Engineer: An arginine sits on a strand in the middle of this site, with more arginines and a valine-bearing loop nearby. The target is a retroviral-like aspartic protease family protein from Chloroflexota, and the binder is a nanobody, numbered sequentially along its chain.

Target sequence: MTPYSTEFDPPAAVVQIQVAGVVHTRPRVTISAILDTGADLTAVPETLAERLDLYPTERMAIEDVNGQTTIAHTYMVRLRIANKTISEHKVLLTGLDFGIIGHDLLNTFYVLLNGPESTFEMAETPSSY

Starting nanobody: QVQLVETGGGLVQAGGSLRLSCAASGNTSFIIVMGWYRQAPGKQRELVAAITSLSNTYYADSVQGRFTISRDNAKNAVYLQMNSLTPEDTAVYFCNAEKLLGPNSFDEIEYWGQGTQVTVSS

Modelled complex:
């Protein structure tokens, strides 16, 4: 069980992830990312595009919380999350200084959010309850 | 160990076409990216095109729309179709492969070919 991060208010389930470009994987960063069951797609800080020399891949329409649609570029990254390496994953950019783990990744893990104890688990295999 | 062998370079007139090939041999498990870099005299090596094991492609702005990278998994080979060539495309072209150290590794090792010369005359 991993404690929630108190760097967020209210405290939130936060993981450390490694991010690299798929091409030019030599540069890499470790960032904090919040588990966000309200997000469809995973996003990383926009500053990573230059730091990791990321290449835009596709354009897609995304809808914000106000129902407005905007066009955003997707980027492909290598990720390491919860001891799993994903060699190529599509992400969006965010203006936040932390990442957002959306349903596109959350749905590949067993995730337990224990709000009363402010702890969570994220793993490829089920936890014992 | 991985060995990369490039073929297909040569001399071509401006507006012409060439097709480069790169064959990988040896322990090719967990190669996740193959691609082409080029280096003109006095310049730094730069990415031209790359293709991943999931078939996503990446191109430098200067070649977008003129060059096409493709791969043949059965042969462990990648190809670069170079159309509408200009003298600015003159360079030594190097094949590159990035291989993960294991199936769940975040770390990689790079392999390079010896390069093949492409010369585009006006």
């Amino acid at each position: 069980m991993t404690p929630y991060s108190t760097e967020f208010d209210p405290p939130a389930a936060v993981v450390q992830i490694q991010v690299a470009g798929v091409v030019h994987t030599r540069p890499r960063v470790t960032i904090s990312a919040i588990l966000d069951t309200g997000a469809d797609l995973t996003a990383v800080p926009e500053t990573l595009a230059e730091r990791l020399d990321l290449y835009p891949t596709e354009r897609m329409a995304i809808e914000d919380v106000n129902g407005q649609t905007t066009i955003a570029h997707t980027y492909m990254v290598r990720l390491r999350i919860a001891n799993k390496t994903i060699s190529e994953h599509k992400v969006l950019l965010t203006g936040l200084d932390f990442g957002i783990i959306g349903h596109d990744l959350l749905n590949t893990f067993y995730v337990l959010l224990n709000g009363p104890e402010s702890t969570f688990e994220m793993a490829e295999t089920p936890s014992s309850y | 160990q991985v060995q990369l062998v490039e073929t297909g370079g040569g001399l071509v007139q401006a507006g012409g076409s060439l097709r480069l090939s790169c064959a990988a041999s040896g322990n090719t498990s967990f190669i996740i990216v193959m691609g082409w870099y080029r280096q003109a005299p006095g310049k730094q090596r730069e990415l031209v095109a790359a293709i991943t094991s999931l078939s996503n492609t990446y191109y430098a702005d200067s070649v977008q729309g003129r060059f096409t990278i493709s791969r043949d998994n059965a042969k462990n080979a990648v190809y670069l179709q170079m159309n509408s060539l200009t003298p600015e495309d003159t360079a030594v072209y190097f094949c590159n492969a990035e291989k993960l150290l294991g199936p769940n590794s975040f770390d990689e090792i790079e392999y390079w070919g010896q390069g093949t010369q492409v010369t585009v005359s006006s």

Analyst: That arginine is the target's Arg78. Every structure and outcome here is computed, and none rests on a binding measurement.

Engineer: What does p.Asn104His + p.Phe106Gln do in the binder's CDR3?

Analyst: Predicted affinity falls sharply. Asn104 hydrogen-bonds with the target's Arg80, Asn83 and Thr85, while Phe106 lies against Gln18, Val19, Ala20, Arg28 and Arg78 through Arg80. The variant has no reliable pose. Losing the aromatic ring may matter, but either substitution could be responsible.

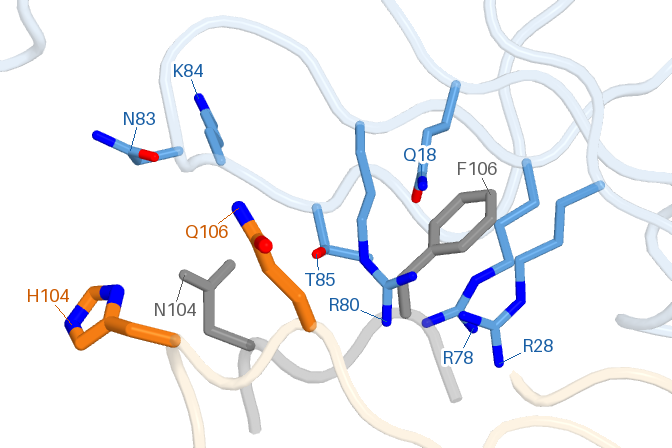
Substitutions p.Asn104His + p.Phe106Gln near target Arg78, Arg80 and Thr85, with old side chains gray, new ones orange and target residues blue. These views use one predicted model apiece and draw its polar contacts as dashes; the text goes by what most predictions agree on, which may be fewer bonds.

Engineer: And p.Tyr58Arg, in CDR2?

Analyst: It is predicted to bind better and becomes the best design so far. Tyr58 rested on the target's Val23, Tyr55 and Met76 and hydrogen-bonded to Glu88. Arginine keeps the Tyr55 contact and reaches target Asp53, forming a salt bridge and a backbone hydrogen bond. That pairing seems to outweigh the losses, which include binder Leu47's packing and Glu110's salt bridge to target Arg26.

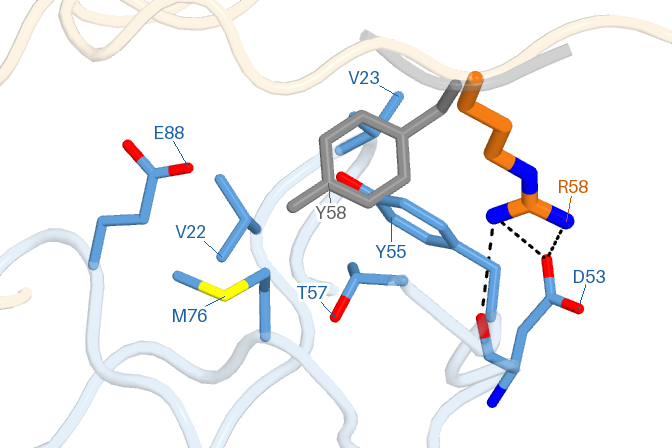
Substitution p.Tyr58Arg with target Val23, Asp53, Tyr55 and Glu88.

Engineer: What about p.Phe106Leu + p.Glu110Gln in CDR3?

Analyst: The calculation strongly disfavors it. Phe106 had its broad contact, and Glu110 hydrogen-bonded to target His24; now the binder cannot be placed with confidence. Leucine may be too small to replace a flat ring, though the lost charge confounds that reading.

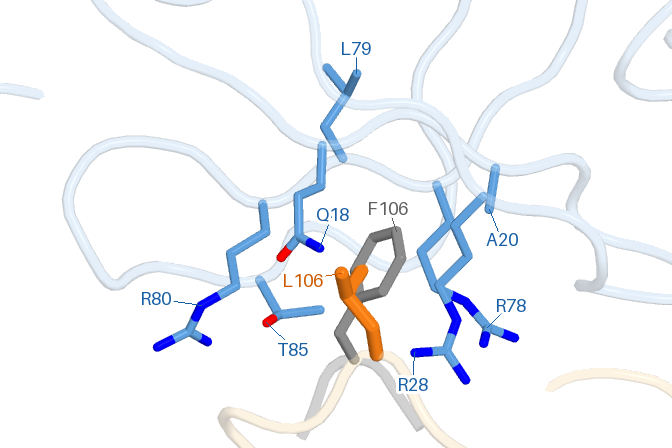
Substitution p.Phe106Leu among target Ala20, Arg28, Arg78 and Arg80.

Engineer: How does p.Glu98Ile + p.Glu108Asp fare in that loop?

Analyst: Predicted affinity is about unchanged, so neither is kept. Position 98 trades a hydrogen bond to the target's His24 backbone for packing on Val23. The shorter Asp108 keeps salt bridges to target Arg26 and Arg78, loses Arg28 and hydrogen-bonds to Thr25. Gains and losses may cancel.

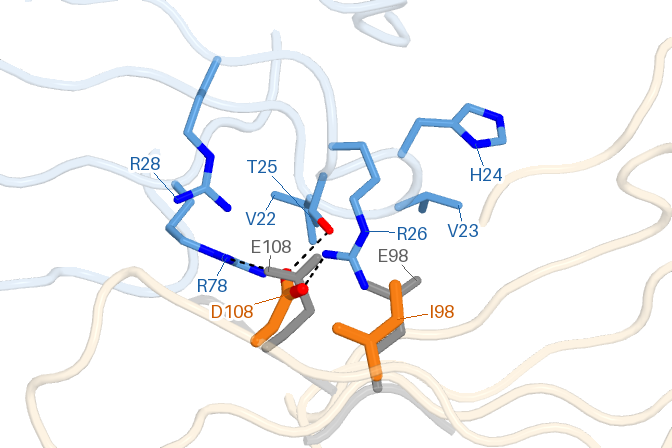
Substitutions p.Glu98Ile + p.Glu108Asp with target Val23, Thr25, Arg26 and Arg78.

Engineer: In CDR2, p.Asn56Met + p.Arg58Ile?

Analyst: The pair is inferior by the score. Methionine lies against the target's Thr57, Met76 and Lys90 but gives up Asn56's hydrogen bond to Glu88. Isoleucine retains Tyr55 and loses Asp53. Nonpolar contact apparently fails to repay the polar bonds to these acids.

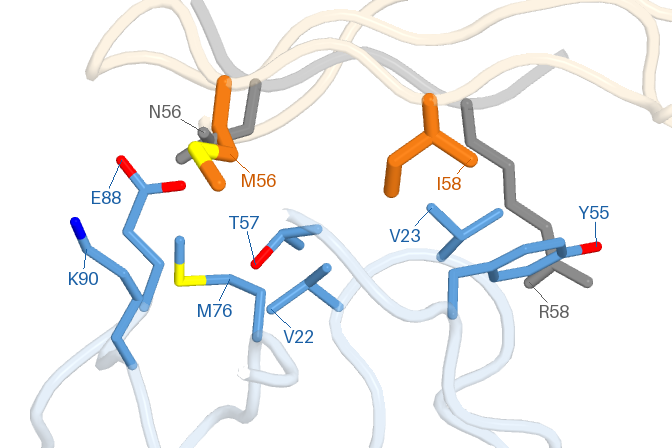
Substitutions p.Asn56Met + p.Arg58Ile with target Tyr55, Met76, Glu88 and Lys90.

Engineer: What follows from p.Leu100Phe + p.Asp107Asn in CDR3?

Analyst: It is predicted to bind far worse, with no dependable pose. Leu100 only grazed the target's Arg78 and Ser87, while Asp107 formed a salt bridge with Arg28. Added bulk, lost charge or both could be the cause.

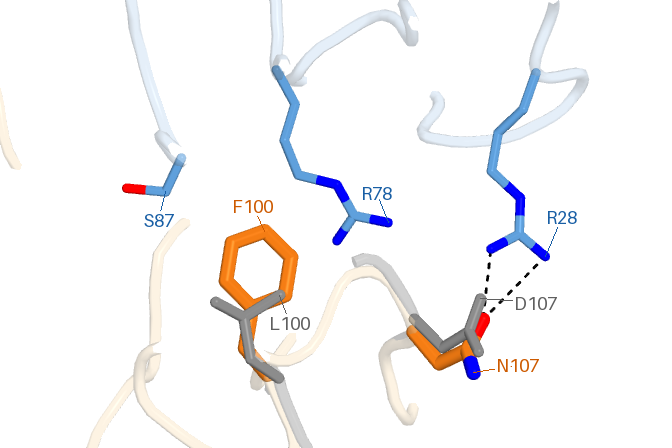
Substitutions p.Leu100Phe + p.Asp107Asn near target Arg28, Arg78 and Ser87.

Engineer: And p.Ala50Ser + p.Arg58Tyr, both in CDR2?

Analyst: The predicted effect is strongly negative. The restored tyrosine contacts the target's Val22, Val23, Tyr55 and Thr57 but forfeits Asp53. Ala50 sat against Val23, which serine hardly reaches. The drop exceeds the earlier gain from Arg58, suggesting that a hydroxyl beside this valine adds its own cost.

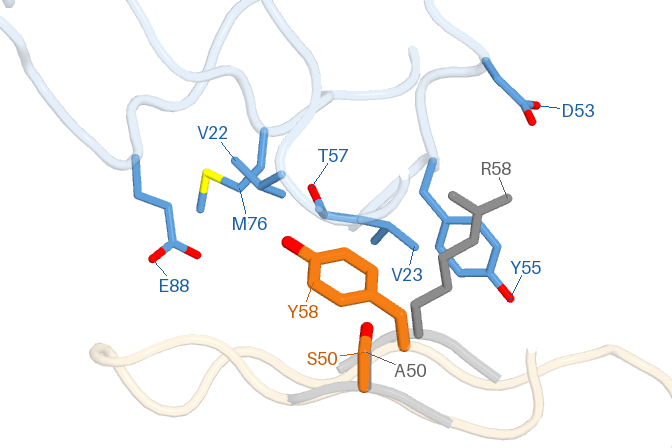
Substitutions p.Ala50Ser + p.Arg58Tyr with target Val22, Val23, Asp53 and Tyr55.

Engineer: What does p.Glu98Trp + p.Glu108Asp give?

Analyst: Predicted affinity falls a long way. Trp98 leans on target Arg26 in place of the bond to His24, while Asp108 keeps the salt bridges to Arg26, Arg28 and Arg78 and adds Thr25. The same aspartate was tolerated alongside Ile98, which points to tryptophan, perhaps through its bulk.

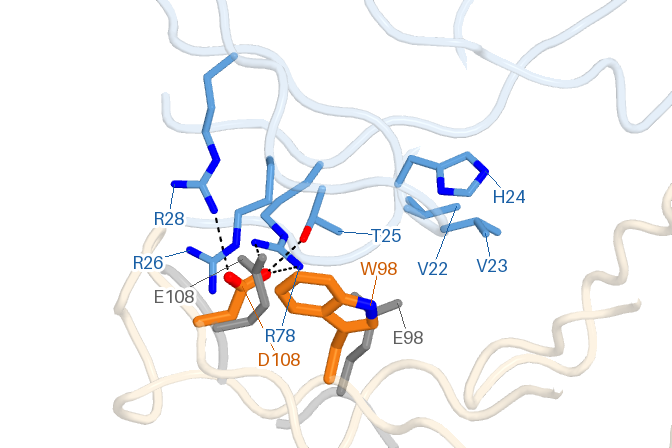
Substitutions p.Glu98Trp + p.Glu108Asp with target His24, Thr25, Arg26 and Arg78.

Engineer: What about p.Phe106Lys alone?

Analyst: It is heavily disfavored by the calculation, and no trustworthy pose emerges. This isolates position 106. The ring covered a patch lined by the target's Arg28, Arg78 and Arg80. Lysine lacks that flat surface and would probably be repelled there.

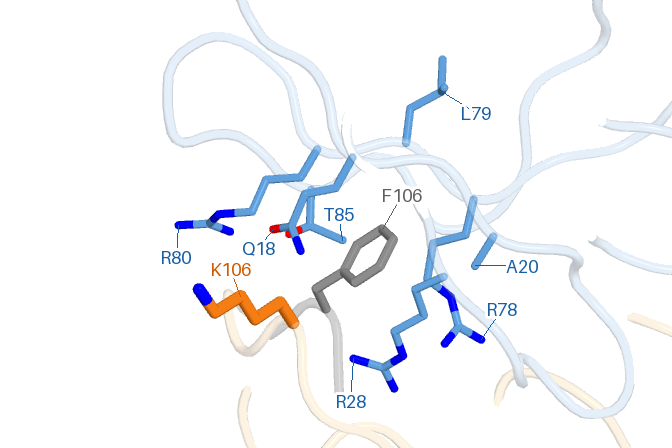
Substitution p.Phe106Lys, laid onto the earlier design's pose, with target Arg28, Arg78 and Arg80.

Engineer: And p.Glu98Asp + p.Asn104Gln in CDR3?

Analyst: It is far inferior by the score, and its placement is uncertain. Glu98 bonded to the target's His24 backbone, and Asn104's side chain to the backbone of Asn83 and Thr85. Both substitutions alter only length, so reach may be critical, though the blame cannot be divided.

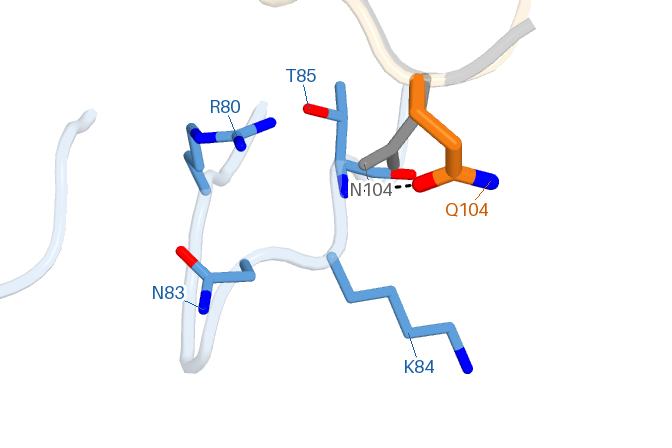
Substitution p.Asn104Gln beside target Arg80, Asn83, Lys84 and Thr85.

Engineer: How about p.Ala50Leu + p.Glu110Asn, in CDR2 and CDR3?

Analyst: It is predicted to bind worse. Leucine touches target Val23 as alanine did, but Asn110 loses the His24 bond and finds no stable partner. Binder Asn56 also loses its bond to target Glu88, although binder Ile32 now packs there. The missing hydrogen bonds may explain the decline.

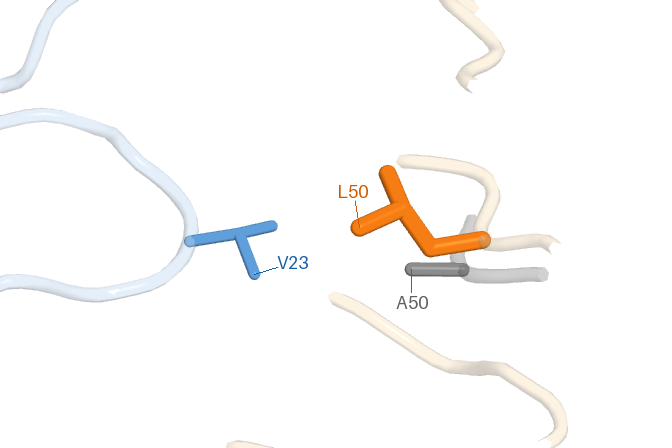
Substitution p.Ala50Leu beside target Val23.

Engineer: What happens with p.Ile32Glu + p.Asn104Tyr?

Analyst: Predicted affinity drops steeply, leaving no credible pose. Ile32, in CDR1, only brushed the target's Arg78 and Ser87. Tyrosine probably cannot reproduce Asn104's compact backbone bonds, but the new charge at 32 may contribute too.

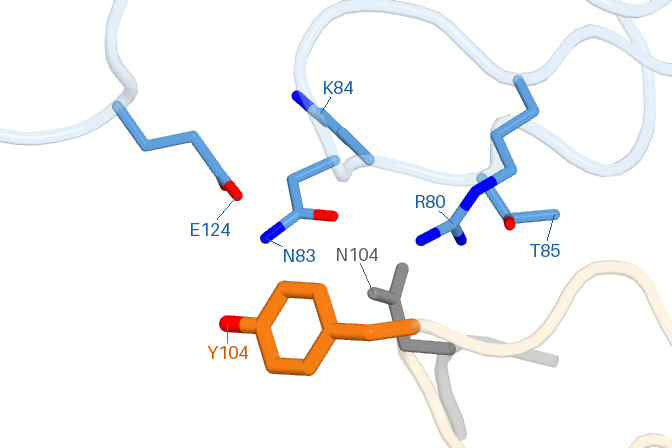
Substitution p.Asn104Tyr near target Arg80, Asn83, Thr85 and Glu124.

Engineer: And p.Leu54Gly + p.Glu108Asp?

Analyst: The calculation favors it, and both substitutions join Arg58 in the best design so far. In CDR2, Leu54 lay against target Glu88; glycine instead hydrogen-bonds to it through the backbone, plausibly a better match for a carboxylate. Asp108 bonds to target Thr25 and keeps only the Arg78 salt bridge. Neither substitution is tested alone, so they share the credit.

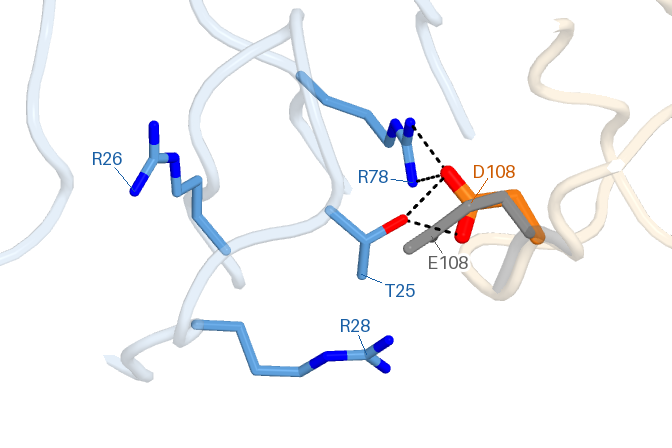
Substitution p.Glu108Asp with target Thr25, Arg26, Arg28 and Arg78.

Engineer: What does p.Ile32Val + p.Glu98Ile do?

Analyst: The predicted effect is positive, and both are carried forward. Binder position 32 eases off target Ser87. Ile98 gives up the His24 backbone bond and just skims target Val23, Thr25 and Arg78, and binder Glu110 also loses His24. These contacts do not explain the gain. It may be indirect, since binder Leu47 and Arg58 now pack against target Val23, and Thr52 against Val22.

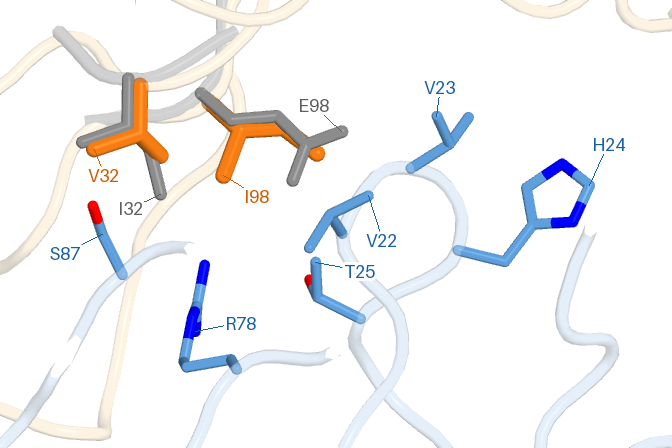
Substitutions p.Ile32Val + p.Glu98Ile with target Val23, His24, Arg78 and Ser87.

Engineer: And p.Ser53Thr, in CDR2?

Analyst: The predicted effect is neutral, so serine stays. Either residue makes only glancing contact with target Glu88, and the extra methyl seems to add nothing.

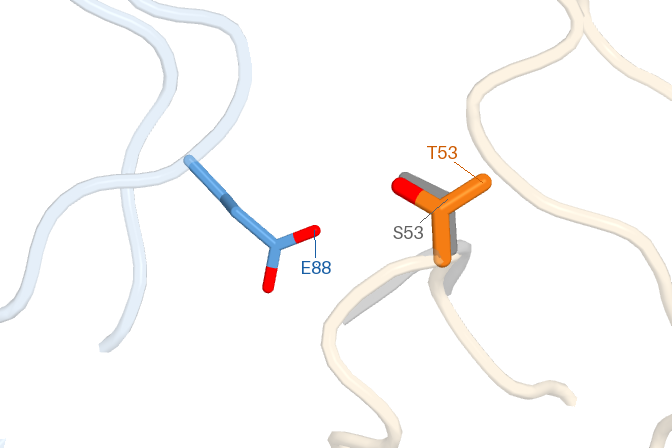
Substitution p.Ser53Thr near target Glu88.

Engineer: Which design is best overall?

Analyst: The one carrying p.Ile32Val + p.Leu54Gly + p.Tyr58Arg + p.Glu98Ile + p.Glu108Asp. It is predicted to bind far better than the start, with a confidently modelled interface.

Its sequence: QVQLVETGGGLVQAGGSLRLSCAASGNTSFIVVMGWYRQAPGKQRELVAAITSGSNTRYADSVQGRFTISRDNAKNAVYLQMNSLTPEDTAVYFCNAIKLLGPNSFDDIEYWGQGTQVTVSS

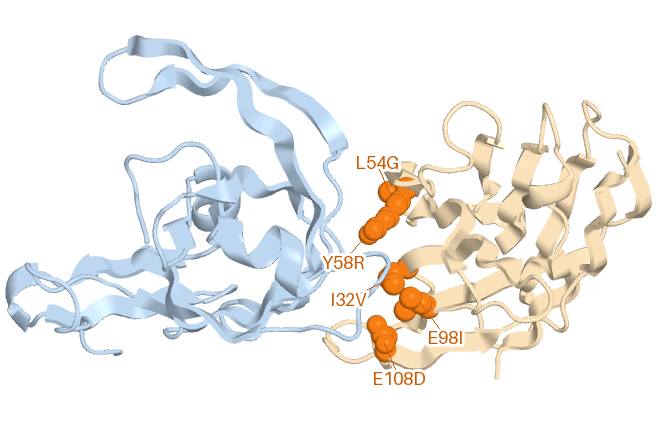
The whole final complex, with the target pale blue, the binder pale orange and side chains that differ from the start as orange spheres.

Engineer: What does this target want from a binder?

Analyst: In CDR3, the predictions favor phenylalanine at 106 on the patch around target Arg78, and asparagine at 104 bonding to the backbone of target Asn83 and Thr85. They favor acids at 107 and 108 facing the target's Arg28, Arg26 and Arg78, with Asp108 reaching Arg26 again in the final model.

In CDR2, they favor arginine at 58 for target Asp53, and hydrogen-bond donors for target Glu88, supplied by Thr52, Asn56 and the Gly54 backbone. Target Val23 takes nonpolar contact from binder Ala50 and framework Leu47.

The clearest things to avoid are lysine at 106 and tryptophan at 98, and probably serine at 50. Every trial that replaces binder Asn104, Phe106 or Asp107 is predicted to bind far worse, although only Phe106 is changed on its own.